# Design review: a minibinder against T cell receptor beta variable 30 from Polypteridae

Target sequence: MLLLLLCVWTVIRFSGSASPKIFQNPLFIAKFPGQPVELDCALDGTSNPNLYWYRQDASGMLELLLYSVVTGSVENNGYKNFTAERPEDLKFKLKIKSLLASHTAVYYCAWSKTQ

Starting binder, 94 residues: MARLRRLSRRERRRKRRELLRRLRRGGSERDLREFLALNLIMAAERPDSPFRLPPDIEFGFTAIFVETGPGGSEAAARRAFRRWLDRQAEEAGS

This is the structural model for those sequences.
């Protein structure tokens, strides 16, 4: 029968009180080398968060790529092929200009409270 | 995520193996989220980690797989994810 996709439905909203939620799309993507990629991340249920983009390759190596402590500001941790945008308080977009095989990894959009 | 961080190292390793087994057989999105959360926590626990997790961190995820050849479709993404899972199951390969 049909092979079940592990990347299930595009948007899942949990009916949790008060807890912020993260929506990151796309869930899975396959592209040829040289193509651009944009990853979207949006939050709901918080304000003024710190926002982060991490990646983890198959070896388990975890890297913090970029982060943003305020709208309009992005700190790049030294990754020339990556840029990010925080056009709104709760949206954080990662951009890869030209995809390489070495970019195969899991990318995490994360947040924490500002303190 | 806080629940997973309260587990011992041994408990997290055991749960990660269980979740990986489930995912290789068609696990749920919840299984995937927990598996990735454990990967993140365990990576941050490494002695040489240059990286600390905020106490209240929450996250989403995306897997980007670069393909060379025909495809670039949902089917290609599923094949790339399966290969990625197989590498996870092979452990640190050393």
């Amino acid at each position: 029968m049909l092979l079940l996709l592990l990347c299930v439905w595009t948007v899942i909203r949990f009916s949790g009180s008060a807890s912020p939620k993260i929506f990151q799309n796309p869930l899975f993507i396959a592209k040829f080398p040289g193509q651009p990629v944009e990853l979207d991340c949006a939050l709901d249920g918080t304000s003024n968060p710190n926002l982060y983009w991490y990646r983890q390759d198959a070896s388990g190596m975890l890297e913090l790529l970029l982060y943003s402590v305020v709208t309009g500001s992005v700190e790049n941790n030294g990754y020339k092929n990556f840029t990010a945008e925080r056009p709104e308080d709760l949206k954080f977009k990662l951009k890869i200009k030209s995809l390489l095989a070495s970019h195969t990894a899991v990318y995490y959009c994360a947040w924490s409270k500002t303190q | 995520m806080a629940r997973l961080r309260r587990l011992s190292r041994r408990e997290r390793r055991r749960k990660r193996r269980e979740l990986l087994r489930r995912l290789r057989r068609g696990g749920s999105e919840r299984d995937l989220r927990e598996f990735l959360a454990l990967n993140l926590i365990m990576a941050a626990e490494r002695p040489d980690s240059p990286f600390r997790l905020p106490p209240d961190i929450e996250f989403g995820f995306t897997a980007i797989f670069v393909e060379t050849g025909p495809g670039g479709s949902e089917a290609a993404a599923r094949r790339a994810f399966r290969r990625w899972l197989d590498r996870q199951a092979e452990e640190a390969g050393s």

In the starting model, binder strand 1 formed backbone hydrogen bonds with two target segments, L27 to K31 and A105 to W111. Binder helix 3 covered target L62, V106 and Y108, while helix 4 reached target F28 and A58. All structures and binding outcomes here were computed, and none was measured.

1. D56E, F59L and V66E changed a loop residue touching target S112 and K113, a strand residue against target Y108 and A110, and another among target P33, L99, L100 and A101. Following these mutations, the binder was predicted to bind more weakly than the starting design, which remained the incumbent. The pose shifted, L59 left its patch, and E66 lost both target leucines. A charge probably suited that nonpolar site poorly, though its effect was not isolated.

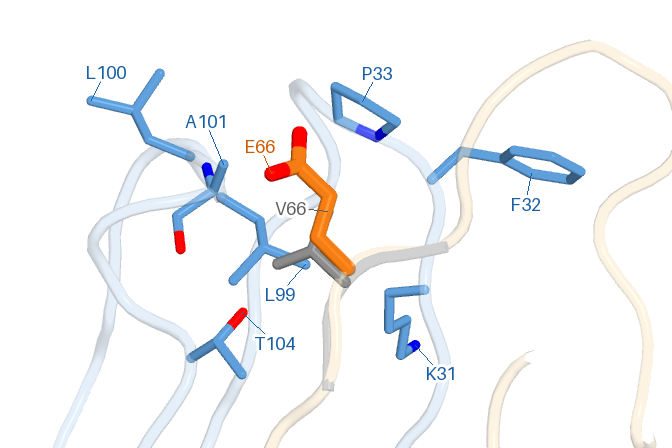
V66E near target P33, L99 and A101, with the old side chain gray, the new one orange and target residues blue. Throughout, dashed lines are the polar contacts of just the one model drawn; the text counts only contacts that most of the models share.

2. F61P and I64S replaced strand residues that touched target L27 and Y108, and target I29, L39, L99 and Y107, respectively. Predicted affinity decreased relative to the incumbent. In a shifted pose, S64 hydrogen-bonded to target Q24, P26 and Y107, while P61 only grazed target I22. Proline lacks a backbone NH and may have disrupted the strand.

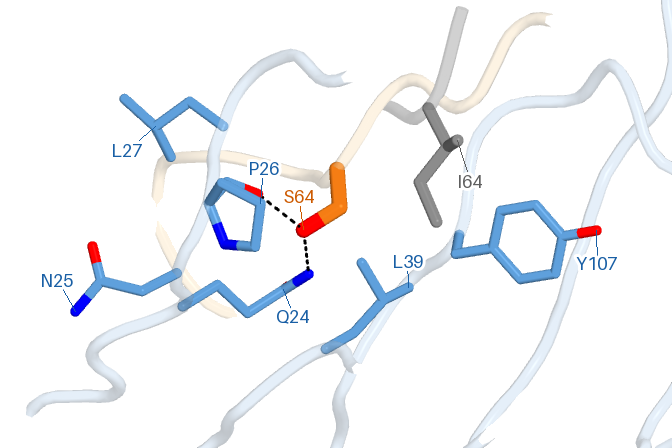
I64S near target Q24, P26 and Y107, with the old binder laid onto the new pose.

3. L23N, A43L and G60L altered a helix 2 residue without lasting target contact, a helix 3 residue against target L62, and a strand glycine paired with target C109. In this mutant, modelled recognition was poorer than in the incumbent. Both new leucines kept those partners, and L60 added target L43 and W111, but the pose moved and binder L36 lost its hydrogen bond to target Y108. The added bulk may have displaced the binder.

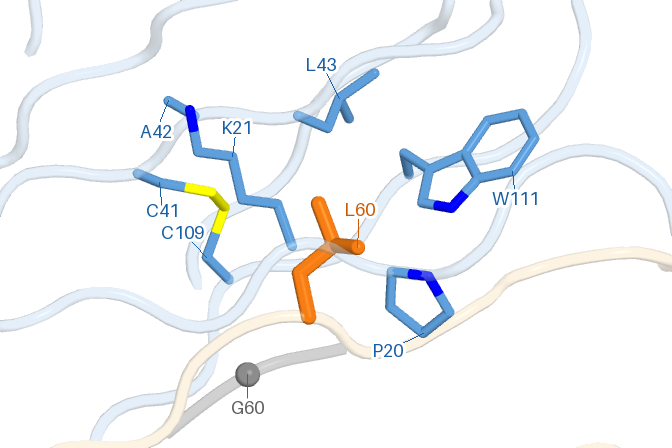
G60L near target L43, C109 and W111.

4. L40F changed a helix 3 residue touching target L62, while L53I in the loop and E91R in helix 4 changed residues with no stable partner. With these mutations, the binder was predicted to bind more strongly and became the incumbent. F40 spanned target Y54, L62 and Y108, I53 reached target Y54, and R91 hydrogen-bonded to the backbone of target S59. Fuller coverage of the aromatic patch and the new polar contact could both have contributed.

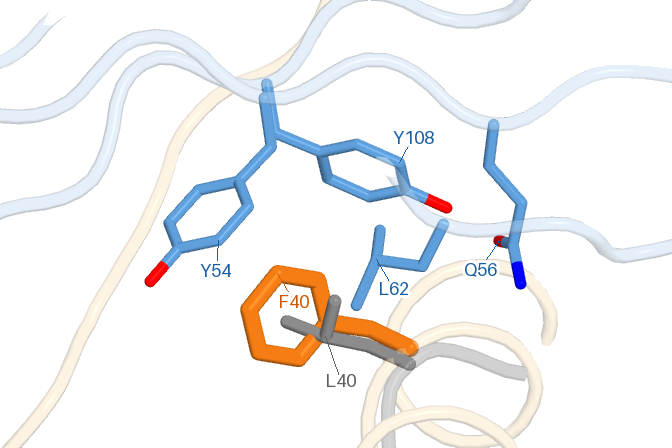
L40F near target Y54, L62 and Y108.

5. F40Y and R91Y replaced the ring over target Y54, L62 and Y108 and the arginine bonded to target S59. Computed affinity fell far below the incumbent's. Y40 kept the same neighbors, and Y91 still touched target S59 but lost the hydrogen bond. That loss, or the cost of burying a hydroxyl at position 40, might explain the drop.

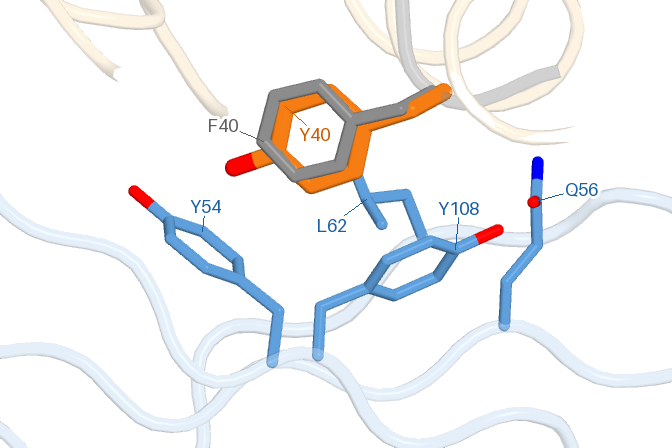
F40Y near target Y54, L62 and Y108.

6. F40I, E58G and V66L changed that same ring, a strand residue paired with target W111, and the valine beside target P33 and L99. Predicted recognition was far poorer than in the incumbent. I40 retained its partners, but the pose shifted, G58 lost its backbone pairing, and L66 left its pocket to brush target L4 to L6 and I29. A flexible glycine and a larger side chain at 66 may together have unseated the strand.

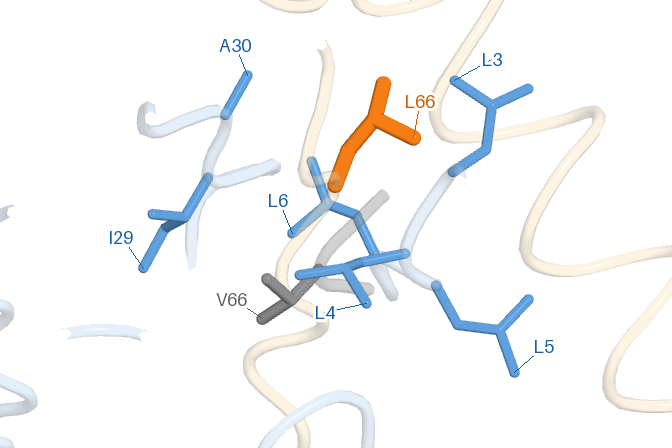
V66L near target L4, L5, L6 and I29, with the old binder laid onto the new pose.

7. P54S replaced a loop proline resting against target S112. Following this mutation, the binder was expected to bind more weakly. S54 found no lasting partner. Proline probably supplied both a small contact surface and stiffness ahead of the strand.

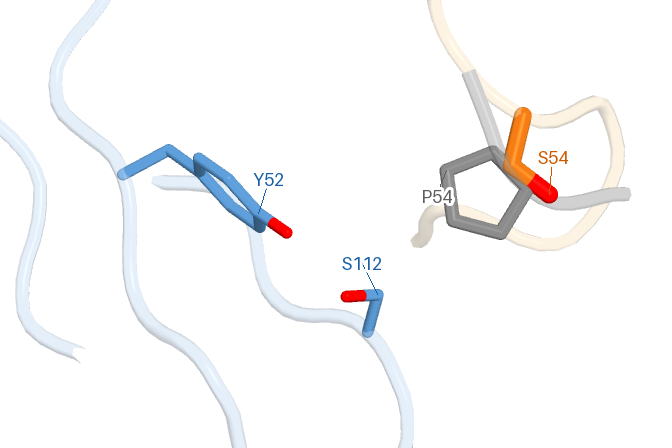
P54S near target Y52 and S112.

8. P54A, D56S and I64L changed two loop residues touching target S112, with D56 also bonded to target K113, and a strand residue against target V37, L39 and Y107. Predicted affinity decreased relative to the incumbent. The two loop positions largely lost contact, while L64 kept target Y107 but traded V37 and L39 for I29. Either a looser loop or the altered side-chain shape could have been responsible.

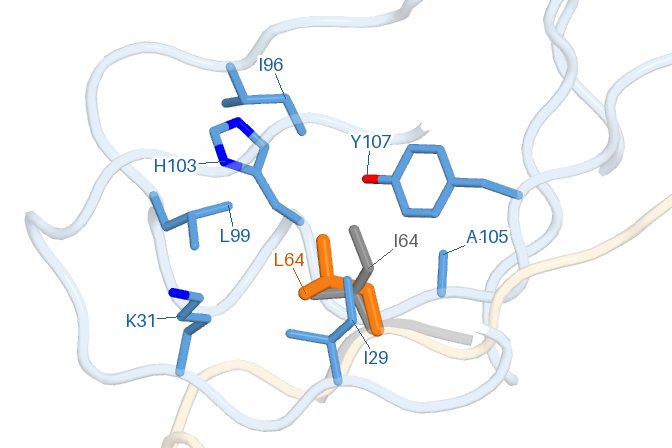
I64L near target I29, A105 and Y107.

9. F61L and I64S replaced the strand residues lying against target L27 and Y108, and target V37, L39 and Y107. Modelled recognition improved, and this mutant became the incumbent. The strand slid by two residues: L61 met target Y108 and A110, E58 paired with target K113, and S64 hydrogen-bonded to target Q24 and the backbones of P26 and Y107, as binder T62 had originally. Serine made the same bonds in mutant 2, so they were not sufficient alone. Leucine at 61 probably supported this register better than proline, although the two backgrounds also differed.

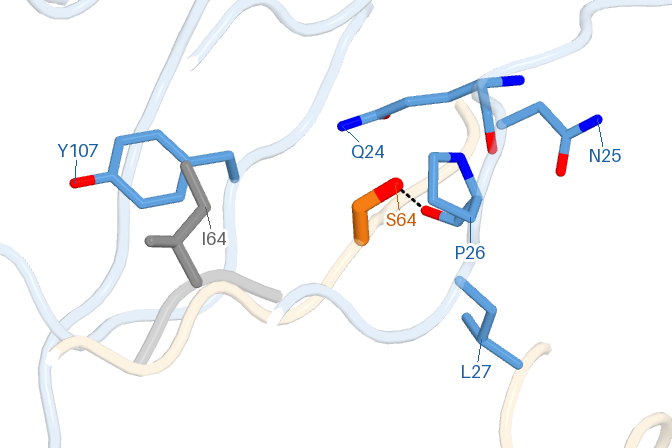
I64S near target Q24, P26, L27 and Y107, with the old binder laid onto the new pose.

10. L61R and T68D changed the leucine on target Y108 and A110 and the strand threonine now among target P33, L99, L100 and A101. Following these mutations, the binder was predicted to bind more weakly. The pose moved, R61 had no persistent contact, and D68 lost target P33 despite new hydrogen bonds to target A101 and T104. Both sites are largely nonpolar and may have accommodated charge poorly.

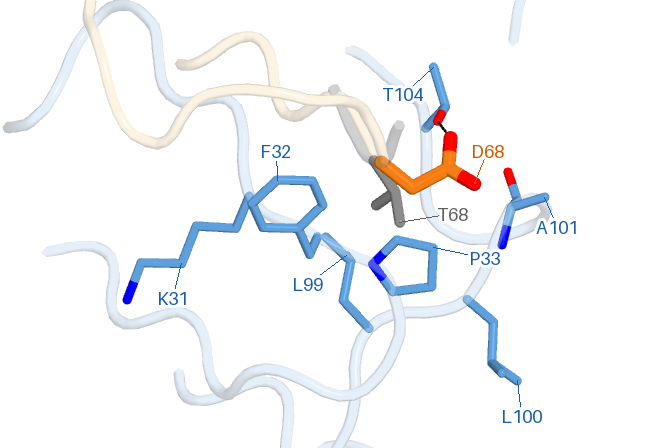
T68D near target P33, L99, A101 and T104.

11. R22H and F40L changed a helix 2 residue without a stable partner and the ring spanning target Y54, L62 and Y108. Computed affinity decreased sharply relative to the incumbent. H22 remained out of steady contact, and L40 kept only target L62. Losing both tyrosine contacts was the likelier cause, consistent with mutant 4, though F40L was not tested alone.

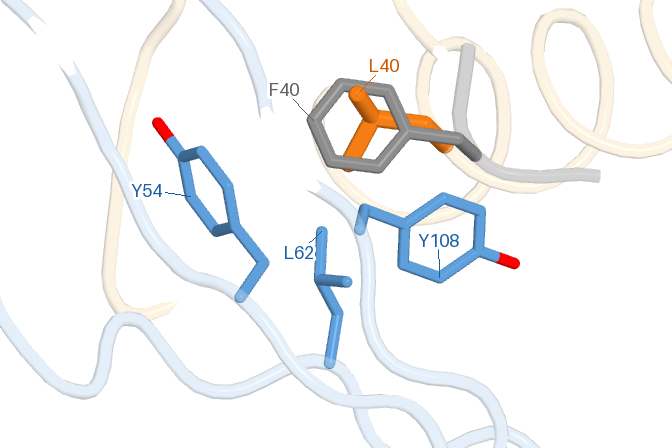
F40L near target Y54, L62 and Y108.

12. A44I enlarged a helix 3 residue that just grazed target L62. Predicted recognition was about equal to that of the incumbent, which was retained. I44 settled against target Y54 and L62, while binder E58 lost its packing against target K113. The contacts did not clearly explain why the extra coverage brought no gain.

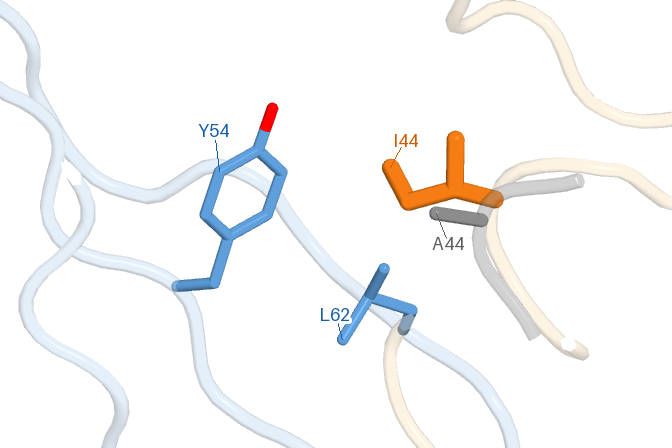
A44I near target Y54 and L62.

13. S64F replaced the strand serine bonded to target Q24, P26 and Y107. With this mutation, the binder was expected to bind more weakly. F64 touched target L39 and Y107 in a shifted pose but made none of those hydrogen bonds. A large ring with no hydroxyl apparently could not hold the serine's polar site.

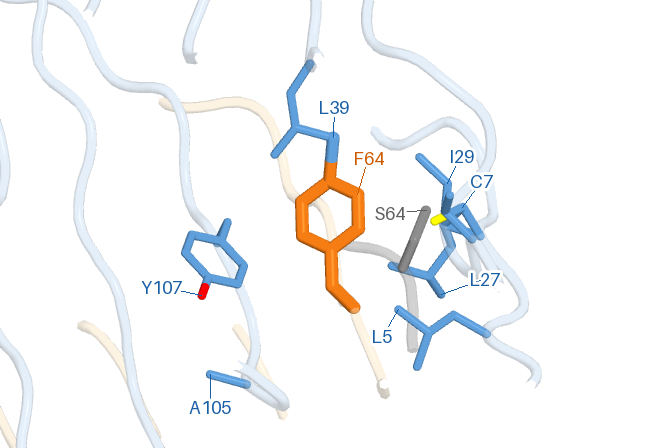
S64F near target L27, L39 and Y107, with the old binder laid onto the new pose.

14. F59V and S64L changed a strand residue on target A110 and the same hydrogen-bonding serine. Modelled affinity decreased relative to the incumbent. V59 touched target Y108 and A110, while L64 only skimmed target I29 and A105. Binder D56 regained its earlier contacts and E58 lost its pairing with target K113, suggesting that the strand had slipped back toward its old register.

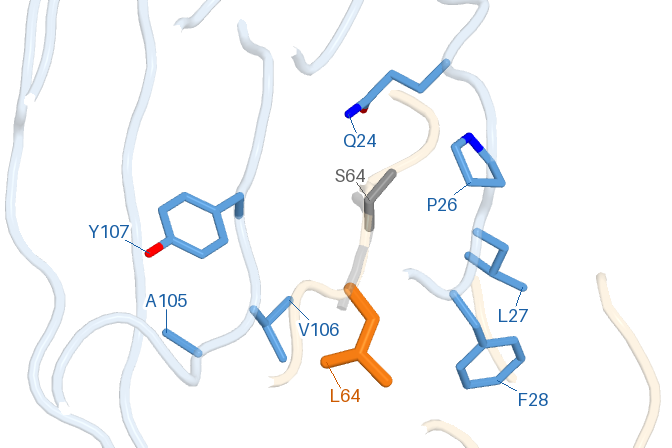
S64L near target Q24, P26, A105 and Y107.

15. E67A shortened a strand residue whose backbone paired with target I29 and K31. Predicted recognition improved over the incumbent, and the mutation was kept. A67 preserved that pairing, and neighboring V66 gained contact with target V37. These small changes did not settle the cause, but removing a charged side chain with no steady partner may have lowered the cost of shedding water.

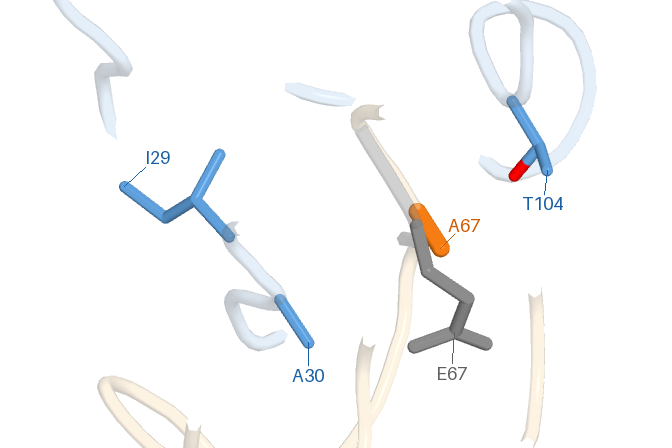
E67A near target I29, A30 and T104.

16. G60M, A77L and R78L changed the glycine paired with target W111 and two helix 4 residues on target F28, with A77 also touching target I29 and A30. Following these mutations, the binder was predicted to bind far more weakly. M60 met target K21 and I22 but lost its backbone pairing, as did binder E58. L77 kept its partners, while L78 left target F28 for L2. As in mutant 3, bulk at 60 may have disturbed the fit, but neither mutant isolated it.

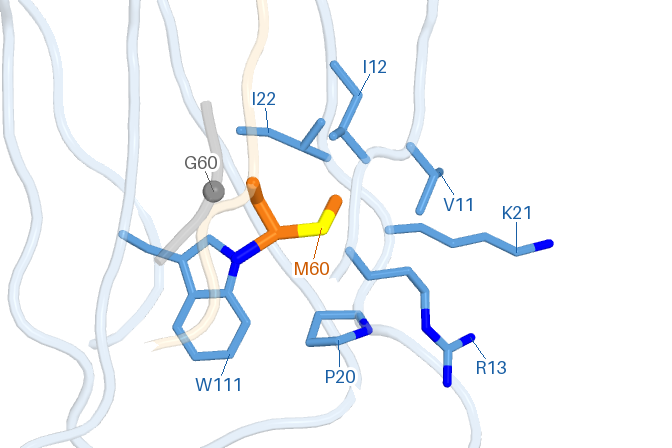
G60M near target K21, I22 and W111.

The best design was mutant 15, carrying L40F, L53I, F61L, S64 in place of I64, E67A and E91R. It was predicted to bind far better than the start, with a confidently modelled interface.

Final sequence: MARLRRLSRRERRRKRRELLRRLRRGGSERDLREFLALNFIMAAERPDSPFRIPPDIEFGLTASFVATGPGGSEAAARRAFRRWLDRQAERAGS

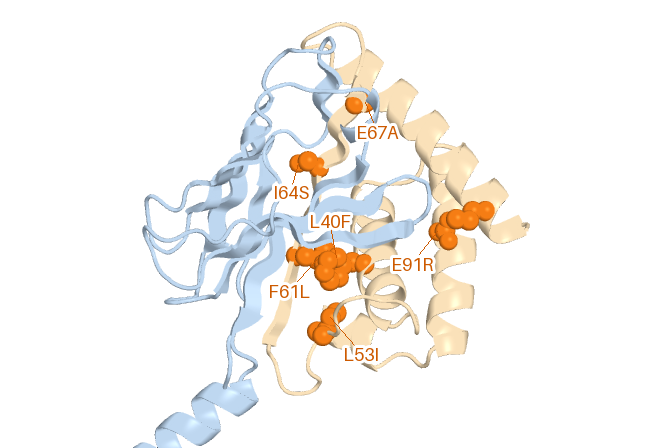
The final complex, with the target pale blue, the binder pale orange and side chains that differ from the start as orange spheres.

The predictions favored a binder whose residues 58 to 69 paired through the backbone with both target segments. In the final register, that meant glycine at 60, leucine at 61 against target Y108 and A110, a small hydroxyl side chain at 64 for target Q24 and P26, valine at 66 near target V37 and L39, alanine at 67, and uncharged threonine at 68 beside target P33 and L99. Around the strand, they favored phenylalanine at 40 over target Y54, L62 and Y108, isoleucine at 53, proline at 54, and arginine at 91 reaching target S59. Single mutations supported the choices at 54, 64 and 67; the rest relied on combined mutations or modelled contacts. The predictions disfavored designs with charges at the nonpolar strand sites, proline at 61, bulk at 60 or at the polar site held by 64, or an aliphatic side chain or tyrosine at 40.